# A minibinder on the strands of a ribonuclease P protein

The starting design is a 78-residue minibinder that lays two strands against its target, with two helices adding side-chain contacts. The target, from an unclassified betaproteobacterium, is the protein component of ribonuclease P.

Target sequence: MLGPPRLGILISRKHAARASERNSIKRCIREAFRLEQEGLGALDVLVRPAYGCKPGAAMIVRLRRLFAKLAR

Starting design: SEEDAAEQRRIIKKLKKVARANGFTPIEDENFWLFVRKSKSKEALILEVEVSAEQEVEGFMRLPRAKDEQAAAEAAAQ

All structures and binding outcomes here are predicted, not measured.

The binder's second strand pairs with the target's backbone from Asp44 to Arg48, and its third strand with the target's Leu7 to Ile11. Around them, acidic binder residues meet target arginines and lysines. Each variant is built on the best design so far and compared with it. Residues belong to the binder unless marked as the target's.

## The paired strands and their neighbours

Is Leu34→Asn/Leu45→Gln deleterious to binding? Yes, severely so in the prediction. On the second strand, Leu34 nestles among target Val45, Val47, Leu66 and Phe67, a patch that asparagine only grazes. On the third, Gln45 keeps leucine's contacts with target Arg6 and Leu7. The likelier cost is therefore a polar amide in a greasy site, though neither mutation is tested alone.

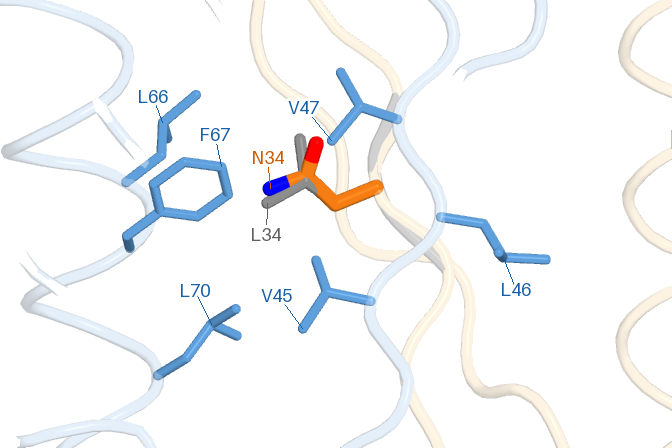
Leu34→Asn, with the old side chain gray, the new one orange, and target residues including Val45, Val47, Leu66 and Phe67 blue. Dashes in these pictures mark polar contacts in a single prediction; the text follows the consensus of the predictions, so the two can differ.

Should Ala44→Val/Glu50→Gln/Leu63→Ile count as a gain-of-binding variant? No, it loses predicted binding. Glu50, on the third strand, forms salt bridges with target Arg22 and Lys26, which neutral glutamine cannot do. Ala44, in a loop, touches target Pro4, and Leu63, on the second helix, meets target Gly8 and Leu46. The binder shifts, and none of the replacements holds a lasting contact.

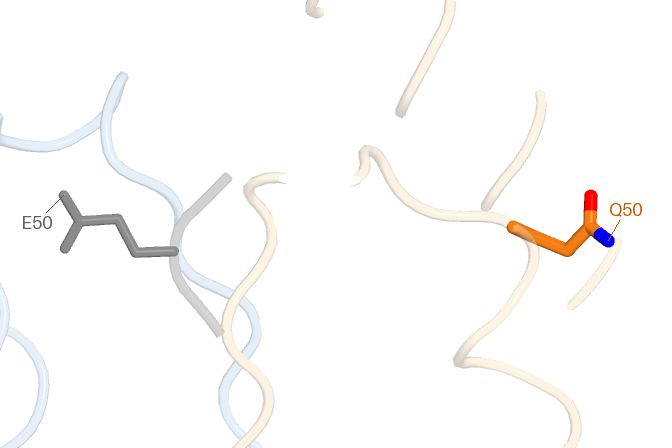
Glu50→Gln, with the old binder overlaid on the new pose and no target residue near enough to draw.

Would Gln8→Leu/Glu56→Phe bind better or worse than the best design so far? Far worse, the model says. On the first helix, Leu8 still touches target Tyr51 but lacks glutamine's hydrogen bonds to it and to target Arg48. On the second, Phe56 trades a salt bridge with that arginine for packing against target Leu10 and Leu46. Hydrophobic contact seems a poor substitute for this polar network.

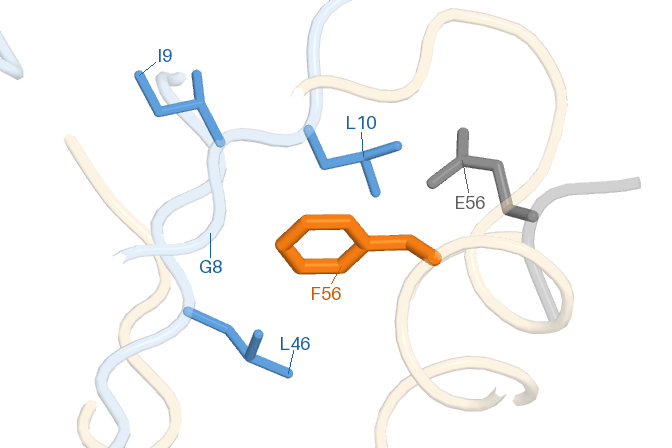
Glu56→Phe beside target Gly8, Ile9, Leu10 and Leu46, with the old binder overlaid on the new pose.

Does Phe24→Val/Glu48→Pro/Glu50→Gln strengthen or weaken the complex? It greatly weakens the modelled complex. The binder moves, loop position 24 leaves target Asp44, and the third strand's salt bridges to target Arg22, Lys26 and Arg30 vanish. Proline, which lacks a backbone amide hydrogen, may also distort the strand.

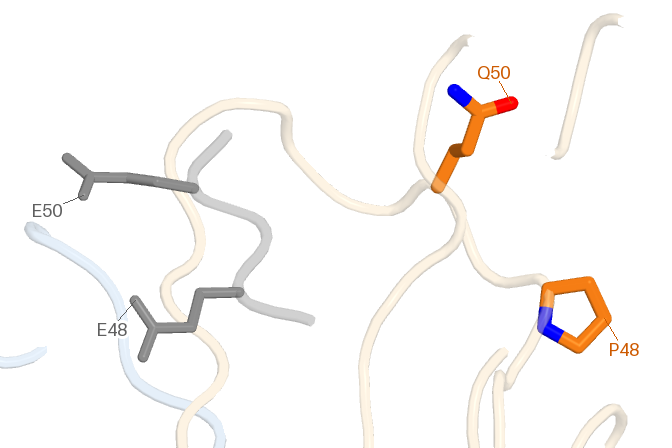
Glu50→Gln and Glu48→Pro, with the old binder overlaid on the new pose and no target residue in range.

In the model, does Asn31→Glu/Leu47→Glu/Ala53→Gly tighten or loosen the complex? It loosens it. In the loop before the second strand, Glu31 gains a salt bridge to target Arg62. But the binder resettles, and position 47 loses its backbone hydrogen bonds to target Leu7 and Ile9. Ala53 has little contact to lose, although glycine could make its loop floppier. No single mutation can be blamed.

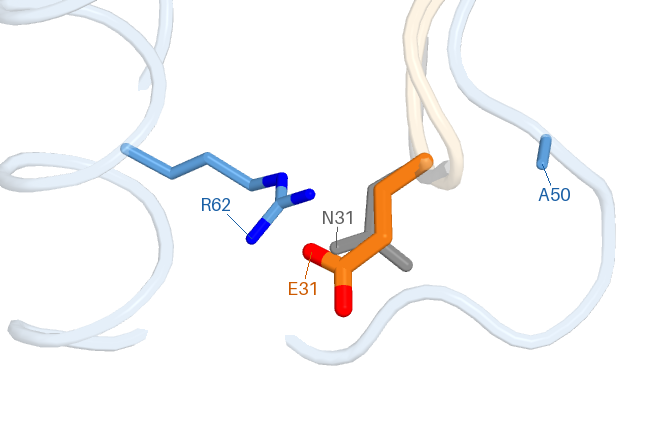
Asn31→Glu beside target Ala50 and Arg62.

## The third strand and second helix

Does Leu45→Ile/Ile46→Val/Leu63→Phe reduce the binder's hold? Yes, the predicted hold is reduced. In an altered pose, Ile45 loses the backbone bond to target Leu7, the shorter Val46 no longer rests on that leucine, and Phe63 leaves target Gly8 and Leu46. All three remain hydrophobic, suggesting that shape matters too.

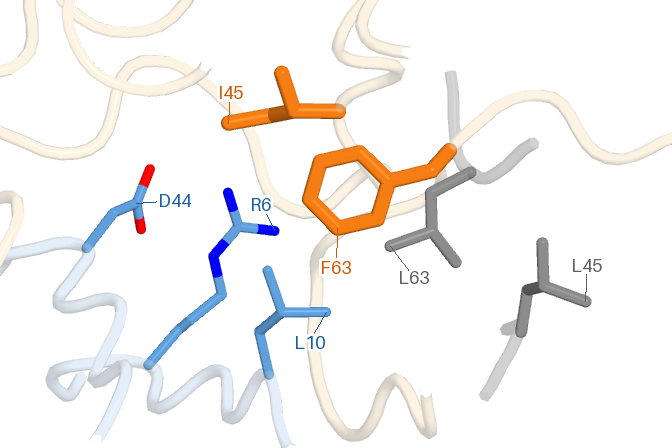
Leu45→Ile and Leu63→Phe with target Arg6, Leu10 and Asp44, the old binder overlaid on the new pose.

Is Glu43→Tyr/Val49→His harmful to binding? Yes, it is predicted to be. Loop residue Glu43 is peripheral, whereas Val49 pairs with the backbone of target Ile9 and Ile11 and leans on target Leu10. The binder shifts and His49 keeps none of this, plausibly because a larger, polar ring fits less well than strand-favoring valine.

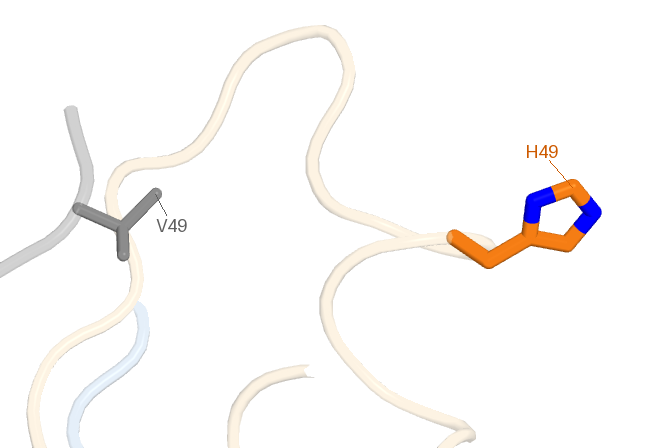
Val49→His, with the old binder overlaid on the new pose and no target residue close enough to show.

Does Glu43→Phe/Phe60→Gln gain binding? No, computed binding falls. Phe60 reaches from the second helix to cover target Leu10 and Leu46, and neither new residue finds a steady partner. Uncovering those leucines is a likely cost, though an aromatic residue at 43 may contribute, as it may in the previous variant.

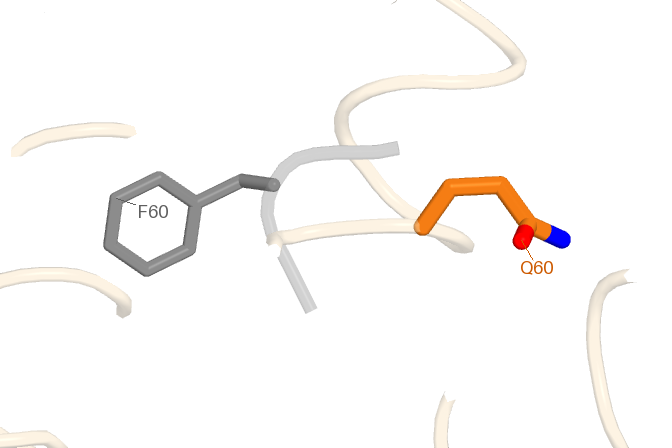
Phe60→Gln, with the old binder overlaid on the new pose and no target residue in range.

Would Ser39→Thr/Glu50→Arg/Lys67→Asp bind better or worse? Worse, by prediction. Thr39, in the loop after the second strand, keeps bonds to target Ala42 and Asp44 but drops the one to target Arg6. The pose changes, and Asp67, on the second helix, loses lysine's contacts with target Arg6 and Asp44. Arg50 also disengages, perhaps repelled by target Arg22 and Lys26.

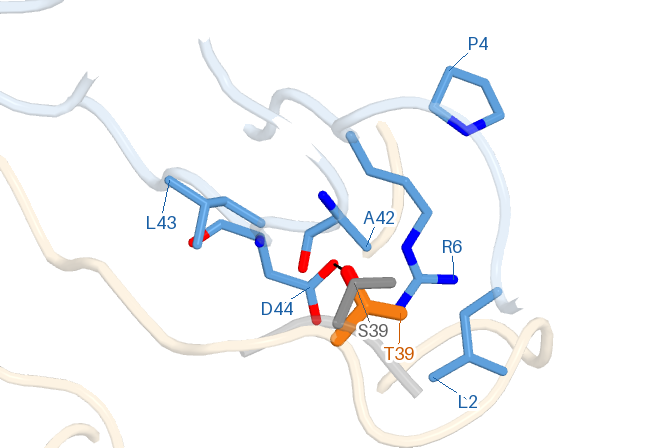
Ser39→Thr among target residues including Arg6, Ala42, Leu43 and Asp44.

Does Ile27→Leu/Glu50→Lys/Phe60→Tyr strengthen or weaken the complex? It weakens it in the model. Leu27, on the first strand, gains contact with target Leu70, but the binder slides, taking Tyr60 from target Leu10 and Leu46 over to target Leu7. Lys50 forms no salt bridge, again suggesting that a positive charge is ill-suited there.

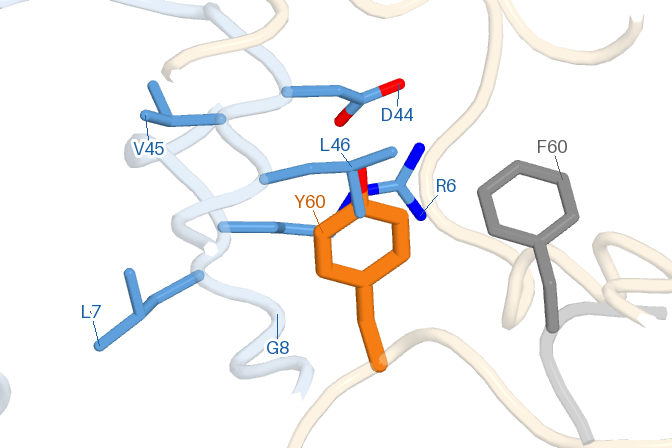
Phe60→Tyr near target Arg6, Leu7, Gly8 and Leu46, with the old binder overlaid on the new pose.

## The helices and the target's basic residues

Does Ile12→Val/Ile46→Glu tighten or loosen the modelled complex? It loosens it. On the first helix, Val12 still lies against target Arg48. Glu46, however, loses isoleucine's contact with target Leu7, and the binder repositions. Putting a charge at that hydrophobic contact is the more probable cause.

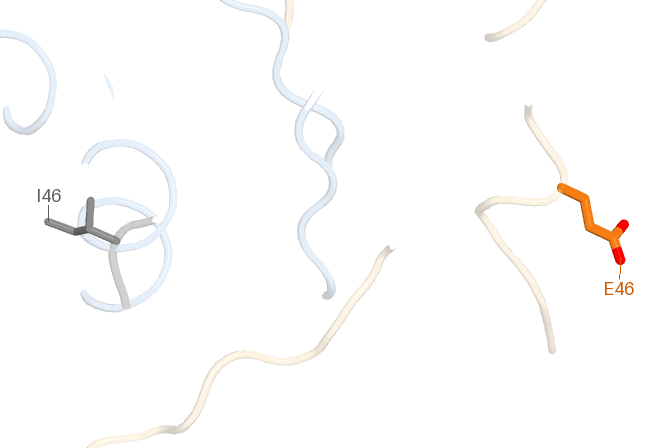
Ile46→Glu, with the old binder overlaid on the new pose and no target residue near enough to draw.

Does Leu34→Gln/Glu56→Leu lessen the binder's grip? Yes, the predicted grip is much weaker. Of the target's hydrophobic patch, Gln34 retains only Leu66. Leu56 settles against target Gly8, Ile9 and Leu46, giving up polar bonds to target Arg48 and Tyr51. Both mutations echo earlier large losses, with a polar residue at 34 or a hydrophobic one at 56.

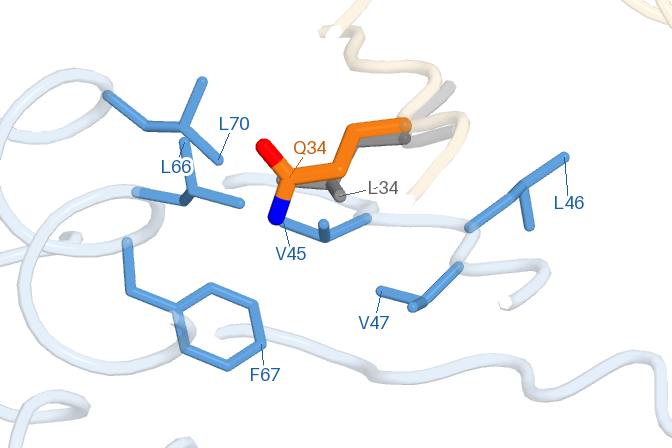
Leu34→Gln among target residues including Val45, Val47, Leu66 and Phe67.

Is Asp4→Glu/Ala44→Pro/Leu47→Tyr deleterious? Yes, according to the model. Pro44 still touches target Pro4, and Tyr47 preserves the strand pairing. On the first helix, Glu4 loses the salt bridge to target Lys14 despite keeping its charge, so side-chain length may matter. Lys67 also lets go of target Arg6 and Asp44, for no evident reason.

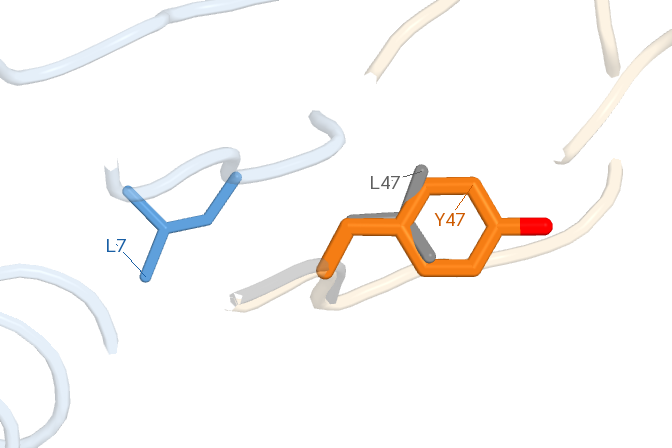
Leu47→Tyr beside target Leu7.

Should Glu50→Gln/Glu56→Gln be considered a gain-of-binding variant? No, predicted binding drops, and the starting design remains the best so far. Glutamine has nearly glutamate's shape but no charge, and both positions disengage, losing the salt bridges to target Arg22, Lys26 and Arg48. This suggests that charge itself matters at one or both.

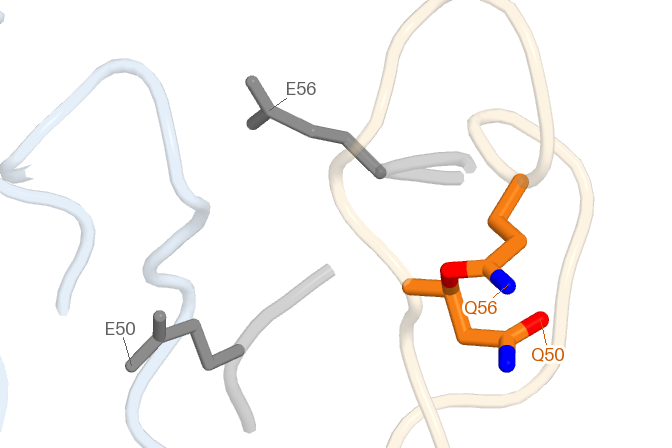
Glu50→Gln and Glu56→Gln, with the old binder overlaid on the new pose and no target residue in range.

Would Gln8→Glu/Pro64→Ile bind better or worse than the best design so far? Better, the model predicts, and both mutations are carried forward. Glu8 turns a hydrogen bond with target Arg48 into a salt bridge while keeping its hold on target Tyr51. Ile64 reaches target Leu46, where proline has no steady contact, and may also make the second helix more regular. Either or both could account for the gain.

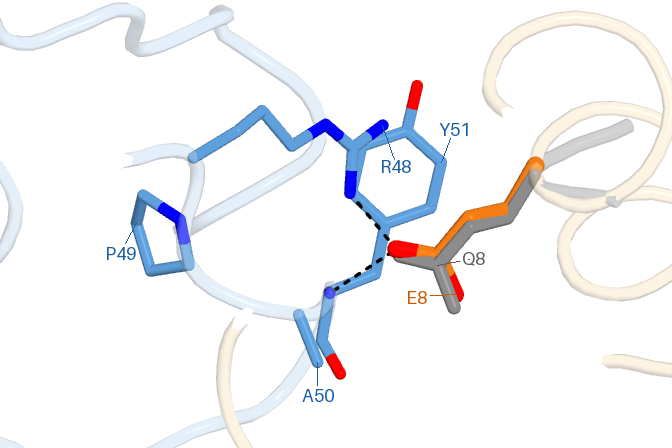
Gln8→Glu beside target Arg48, Pro49, Ala50 and Tyr51.

## Charges along the strands

Does Leu47→Glu/Glu50→Asp/Lys67→Leu strengthen or weaken the complex? It strengthens the predicted complex, and all three mutations are kept. Asp50 preserves the salt bridges to target Arg22 and Lys26. Leu67 stays against target Arg6 and Asp44 while removing a positive charge near the arginine, which may ease repulsion. Glu47 keeps the backbone bonds to target Leu7 and Ile9, so their loss in the earlier Glu47 variant probably depends on the accompanying sequence.

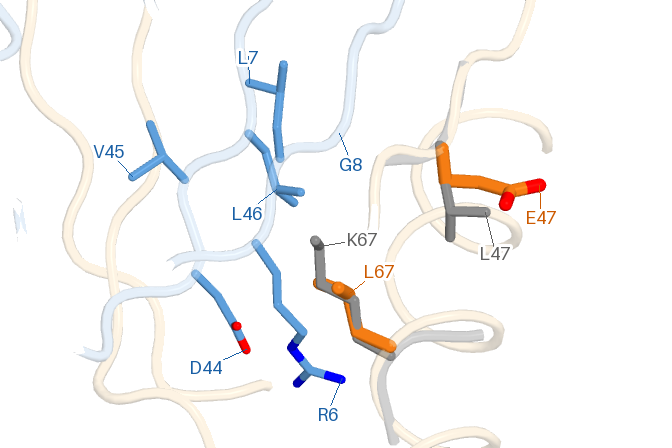
Lys67→Leu and Leu47→Glu with target residues including Arg6, Leu7, Asp44 and Leu46.

In the model, does Asp29→Asn/Phe35→Glu tighten or loosen the complex? It loosens it, and neither mutation is kept. On the first strand, Asn29 still touches target Leu66 but forfeits the salt bridge to target Arg62. On the second, Glu35 keeps its backbone bond to target Leu46 but loses the ring's packing against it. Negative charge appears useful only in particular places.

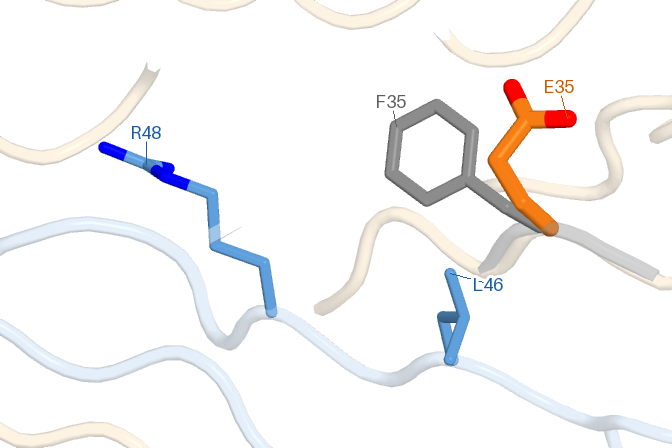
Phe35→Glu beside target Leu46 and Arg48.

## The whole interface

The best design overall carries Gln8→Glu/Leu47→Glu/Glu50→Asp/Pro64→Ile/Lys67→Leu. It is predicted to bind far better than the starting design, with a confidently modelled interface.

Final design: SEEDAAEERRIIKKLKKVARANGFTPIEDENFWLFVRKSKSKEALIEEVDVSAEQEVEGFMRLIRALDEQAAAEAAAQ

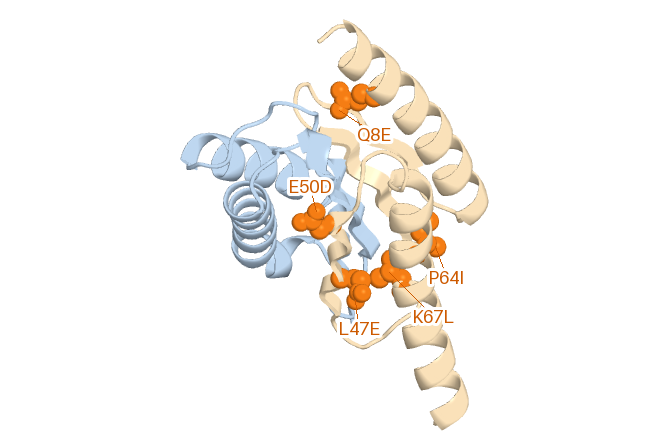
The final complex, with the target pale blue, the binder pale orange and side chains that differ from the start as orange spheres.

What does this target want? Because mutations always come in groups here, the preferences of single positions are inferences. The predictions favor backbone pairing along both binder strands, supported by hydrophobic side chains: Phe32 and Leu34 on the patch around target Leu66, Ile46 on target Leu7, Val49, Phe60 and Leu63 around target Leu10, and Phe35 and Ile64 on target Leu46.

They also favor acids facing the target's bases: positions 8 and 56 at target Arg48, 48 at target Arg30, 50 at target Arg22 and Lys26, 29 at target Arg62, and 4 at target Lys14. Position 47 binds through its backbone and can take leucine or glutamate, while an uncharged leucine suits 67, beside target Arg6.

The predictions disfavor polar residues at 34, 35, 46, 49 and 60, hydrophobic ones at 56, proline at 48, and removing or reversing the negative charge at 50.